The target is a UspA domain-containing protein from Natrialbaceae.

Target sequence: MVIIAAVDQTEPNDDVVREGRRLADAFGAPLHVVHALDRSTFIELERGQVEDEGETVPLEEVRGMGQTIASEALERIGVEGTPVGLVGEPAEEIIDYADRNDASHIVLGGRSRSPVGKALFGSVTQSVLLNTSRPVVSVHNEEA

Starting antibody Fv, numbered sequentially along each chain: VH: QVQLVQSGGGVVQPGRSLKLSCLASGYIQDKFSLNWVKQRPGRGLEWIGRIELKDDSIHYNQDFKDRFTISRDKSKNTLYLQMNSLRPEDTAVYYCARGIFGGFADWGQGTLVTVSS VL: DIQMTQSPSTLSASVGDRVTITCKASENIYLRFSWYQQKPGKAPKLLIYGAFLLKTGVPSRFSGSGSGTDFTLTISSLQPDDFATYYCGQSYSDPYTFGQGTKVEVK

All structures and binding changes reflect computational prediction rather than measurement.

The heavy-chain I28->F and F32->W variant is predicted to bind far more weakly than the starting design. Originally, heavy-chain F32 rests against target S71 and E75, while heavy-chain I28 only grazes E75. Larger rings may crowd this helix, but the variant has no reliable pose to confirm it. The starting design stays.

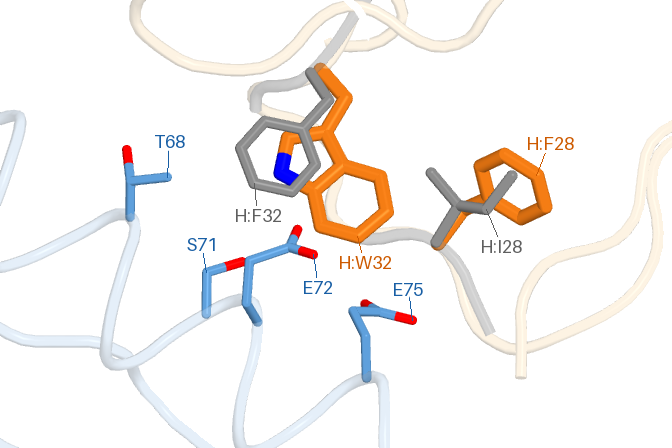
Heavy-chain F32->W and I28->F beside target T68, S71, E72 and E75, with old side chains gray, new ones orange and target residues blue. The close-ups each come from a single predicted structure, whose polar contacts are dashed; a bond that most other predictions lack is treated as absent in the text.

With heavy-chain K31->Y and R98->Y plus light-chain R32->N and G50->I, predicted binding is greatly diminished. Both arginines formed salt bridges, heavy-chain R98 with target E72 and E75, and light-chain R32 with target E61. Heavy-chain K31 lay against target Q67, and light-chain G50 brushed target M65. Lost charge pairing is a plausible cause, though the variant cannot be placed with confidence. The edits are dropped.

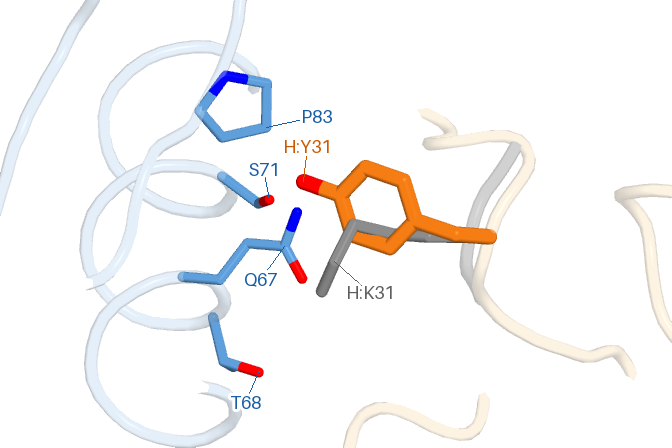
Heavy-chain K31->Y, laid onto the earlier pose, with target Q67, T68, S71 and P83.

For the variant with heavy-chain F101->M and light-chain R32->K and F52->T, the expected strength of binding shrinks sharply. Heavy-chain F101 covered target E61, G64, M65 and T68, and light-chain F52 met target L45 and M65. Lysine keeps the charge that paired with target E61, but both aromatic faces disappear. No dependable pose shows which change matters, and none is kept.

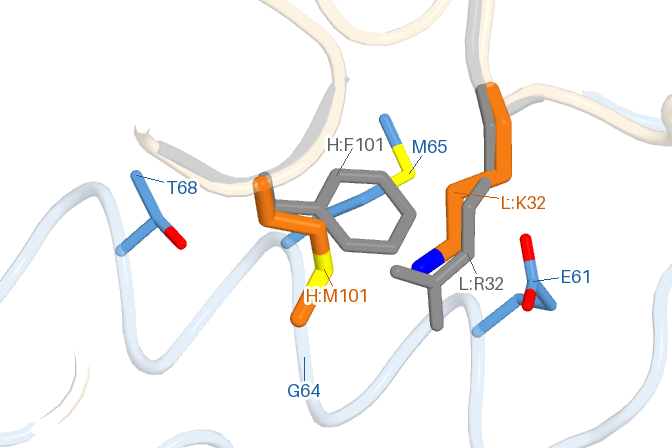
Heavy-chain F101->M and light-chain R32->K, laid onto the earlier pose, with target E61, G64, M65 and T68.

The computed binding call for heavy-chain Y27->E, K31->R and F101->L is a large loss. Heavy-chain Y27 lay against target E75, G78 and V79, so glutamate there might be repelled by E75. Arginine preserves the charge near target Q67, while leucine removes the ring over target G64. The new binding geometry is uncertain, and the starting design remains.

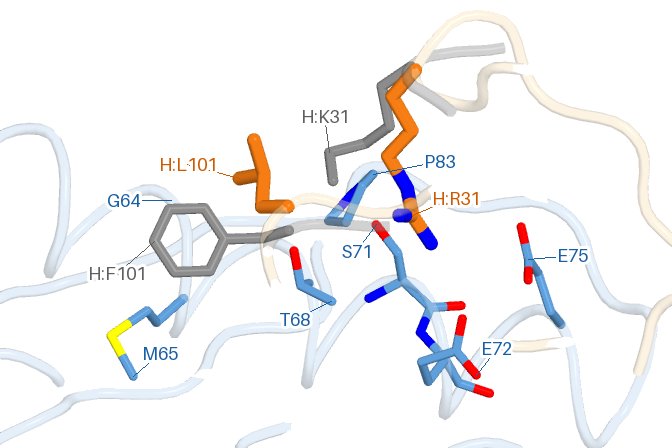
Heavy-chain F101->L and K31->R, laid onto the earlier pose, with target G64, M65, T68, S71, E72, E75 and P83.

Next come heavy-chain F32->K and F101->I, and predicted affinity is much worsened. Both edits take rings off the target helix, and no convincing pose emerges, so they are discarded. Target G64 has no side chain and may leave a flat patch that suits phenylalanine. That would fit the results with methionine, leucine and isoleucine, although each came with other edits.

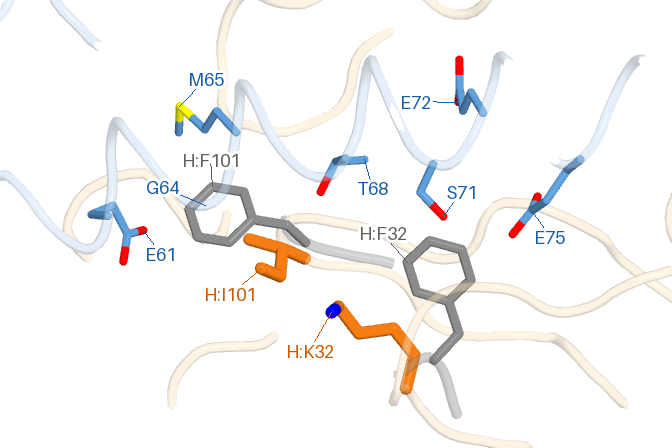
Heavy-chain F101->I and F32->K with target E61, G64, M65, T68, S71, E72 and E75.

The heavy-chain D30->T and light-chain L31->F variant is predicted to bind more strongly than the starting design. Light-chain F31 retains leucine's contacts with target V57 and M65 and also reaches target F42, apparently filling this hydrophobic patch better. Heavy-chain position 30 makes no lasting contact in either form, though removing an acid could help against an acidic surface. Elsewhere, light-chain T56 gains a hydrogen bond to target R76, while heavy-chain R98 loses its bridge to target E75. Both edits are carried forward.

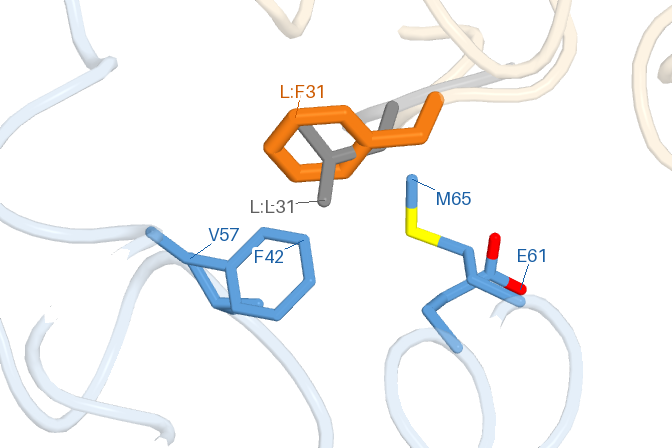
Light-chain L31->F with target F42, V57, E61 and M65.

With heavy-chain K31->N and L34->F plus light-chain Y96->V, modelled binding is enhanced over the best design so far. Heavy-chain position 31 trades contact with target Q67 for a hydrogen bond to target S71, a natural partner for a short amide. The other two positions have no consistent target contact but could influence loop shape. Heavy-chain Q29 also reaches target L74, and light-chain N28 gains a hydrogen bond to target E55. All three edits are kept, with their separate contributions unresolved.

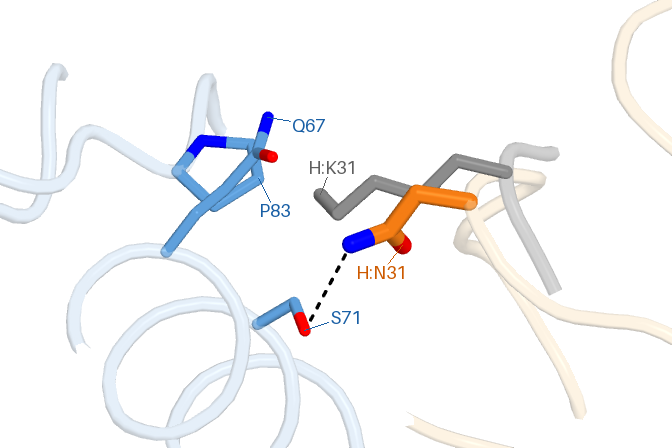
Heavy-chain K31->N with target Q67, S71 and P83.

For the variant with heavy-chain I28->Q and N31->H and light-chain F52->V, the predicted strength of binding shrinks. In the best design so far, heavy-chain I28 lies along target G78, V79 and E80. Glutamine keeps the backbone hydrogen bond to target E75 but touches only G78 of that loop. Histidine preserves the bond to target S71 and adds contact with target P83, while light-chain V52 meets target L45 instead of M65. Reduced nonpolar coverage may outweigh the added contacts, and the edits are dropped.

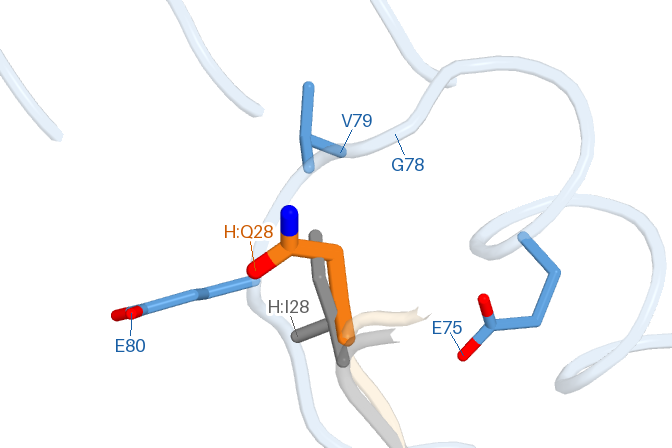
Heavy-chain I28->Q with target E75, G78, V79 and E80.

The computed binding call for heavy-chain R98->K with light-chain Y30->K and F31->N is a large loss. Heavy-chain K98 still pairs with target E72, which points suspicion toward the light chain. There, Y30 hydrogen-bonded to target E55 and covered target V57 and P58, whereas lysine merely skims target E61. Light-chain N31 holds target M65 but gives up F42, L45 and V57. Polar side chains seem poorly matched to this hydrophobic patch, and the best design so far stands.

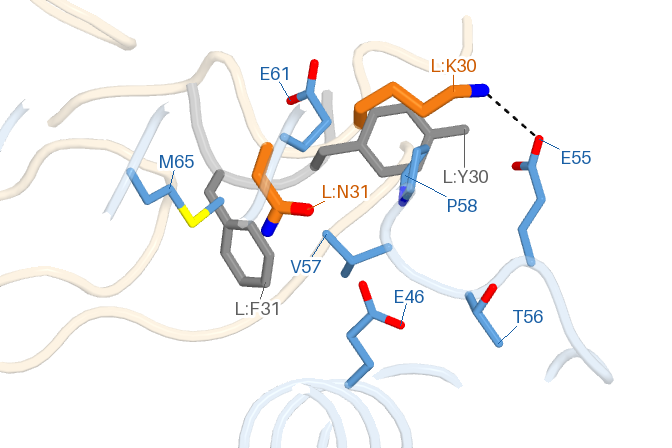
Light-chain F31->N and Y30->K with target E46, E55, T56, V57, P58, E61 and M65.

The next edits are heavy-chain R98->N and light-chain F52->W, and expected affinity worsens greatly. Short, neutral asparagine loses the salt bridge to target E72, while tryptophan contacts target M65 just as phenylalanine did. Heavy-chain Y27 also takes over from I28 against target G78 and V79. The missing charge pair is the likelier cause, though the bulkier ring may contribute. Neither edit is kept.

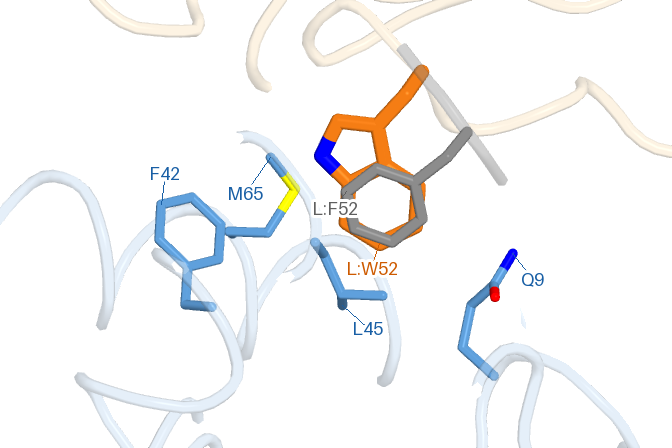
Light-chain F52->W with target Q9, F42, L45 and M65.

The heavy-chain Q29->N and light-chain F31->I variant is predicted to bind more weakly than the best design so far. The shorter amide still engages target E75 but no longer reaches target L74, P83 or the G81 backbone, and heavy-chain N31 loses its bond to target S71. Isoleucine touches target V57, E61 and M65 but misses F42 and L45. Both replacements appear to lack reach, and both are discarded.

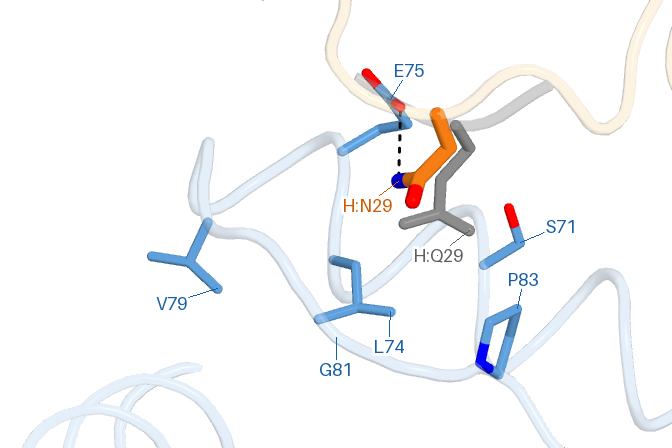
Heavy-chain Q29->N with target S71, L74, E75, V79, G81 and P83.

With heavy-chain S33->D and K54->E plus light-chain S91->G and D94->K, predicted binding is enhanced. None of these positions touches the target consistently before or after, so their contacts do not explain the gain. The effect may be indirect, since the interface edge rearranges: heavy-chain Q1 meets target R76, heavy-chain V2 makes a backbone hydrogen bond to target E75, and heavy-chain Y27 contacts target G78 as heavy-chain I28 lets go. All four edits are carried forward.

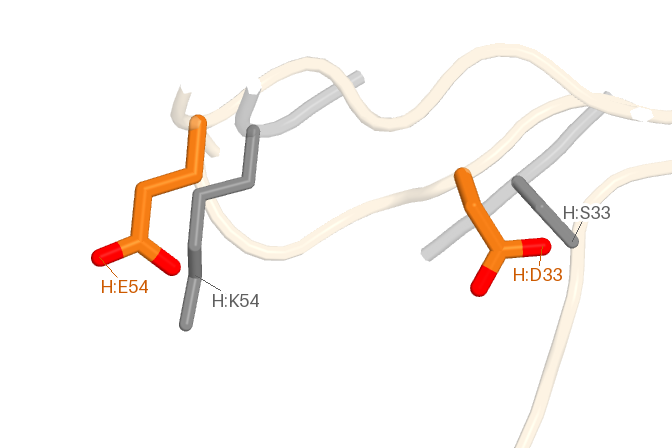
Heavy-chain S33->D and K54->E, with no target residue near enough to draw.

For the variant with heavy-chain T30->D and light-chain F31->L and K55->Y, the modelled strength of binding shrinks. Restoring leucine gives up target F42, again suggesting that the ring's reach matters. Light-chain Y55 only grazes target E72, where lysine formed a salt bridge. Heavy-chain position 30 still has no regular partner. Either lost interaction could contribute, and the best design so far is retained.

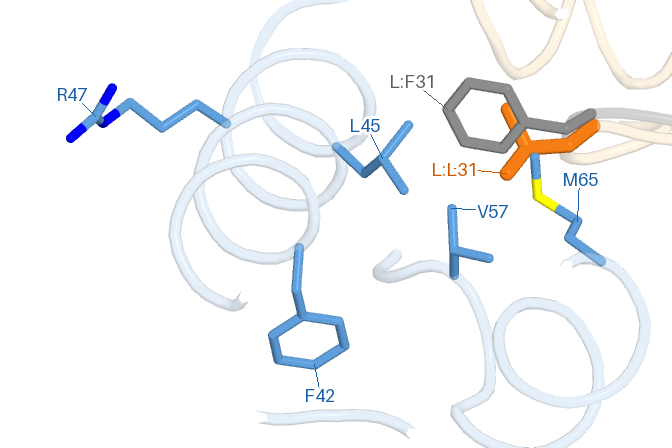
Light-chain F31->L with target F42, L45, R47, V57 and M65.

The computed binding call for heavy-chain Q29->F and F34->L with light-chain K94->D and V96->P is a loss. In the best design so far, heavy-chain Q29 hydrogen-bonds to both the side chain and backbone of target S71. A phenyl ring cannot make those bonds and finds no stable contact of its own. The other three positions lack persistent contacts, although indirect effects remain possible. These edits are dropped.

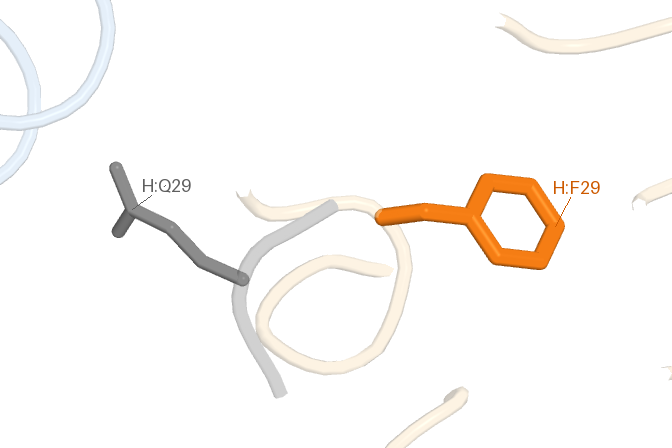
Heavy-chain Q29->F, with the old binder laid onto the new pose and no target residue near enough to draw.

The best design overall carries heavy-chain D30->T, K31->N, S33->D, L34->F and K54->E, with light-chain L31->F, S91->G, D94->K and Y96->V. It is predicted to bind far better than the starting design, through a confidently modelled interface.

Final sequence: VH: QVQLVQSGGGVVQPGRSLKLSCLASGYIQTNFDFNWVKQRPGRGLEWIGRIELEDDSIHYNQDFKDRFTISRDKSKNTLYLQMNSLRPEDTAVYYCARGIFGGFADWGQGTLVTVSS VL: DIQMTQSPSTLSASVGDRVTITCKASENIYFRFSWYQQKPGKAPKLLIYGAFLLKTGVPSRFSGSGSGTDFTLTISSLQPDDFATYYCGQGYSKPVTFGQGTKVEVK

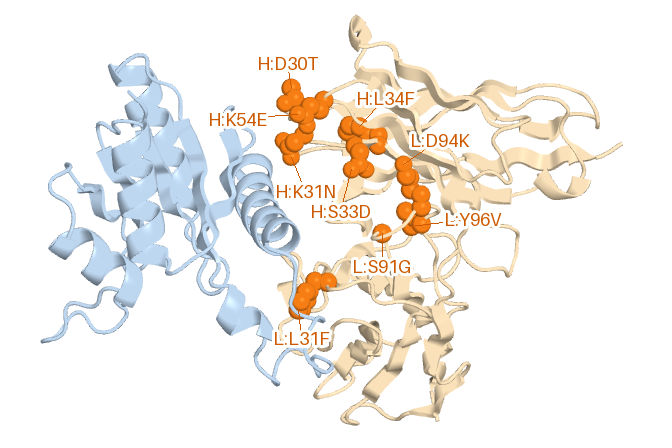
The final complex, with the target pale blue, the binder pale orange and side chains that differ from the start as orange spheres.

Against this target, the predictions favor aromatic coverage of the surface around M65. Light-chain F31 spans target F42, V57 and M65, with light-chain F52 alongside. Light-chain Y30 covers target V57 and P58, and heavy-chain F101 lies over target G64, M65 and T68. They also favor positive partners for the helix's acids: heavy-chain R98 and light-chain K55 for target E72, and light-chain R32 for target E61. Near target S71, the preferred side chains are hydrogen-bonding amides, heavy-chain Q29 and N31, while heavy-chain Y27 or I28 supplies nonpolar bulk against the target's G78 to E80 loop.

The predictions disfavor replacing the central rings with aliphatic or polar side chains, neutralizing those positive residues, and making heavy-chain position 29 shorter or aromatic. Because every variant combines edits, these preferences are inferences from the series as a whole.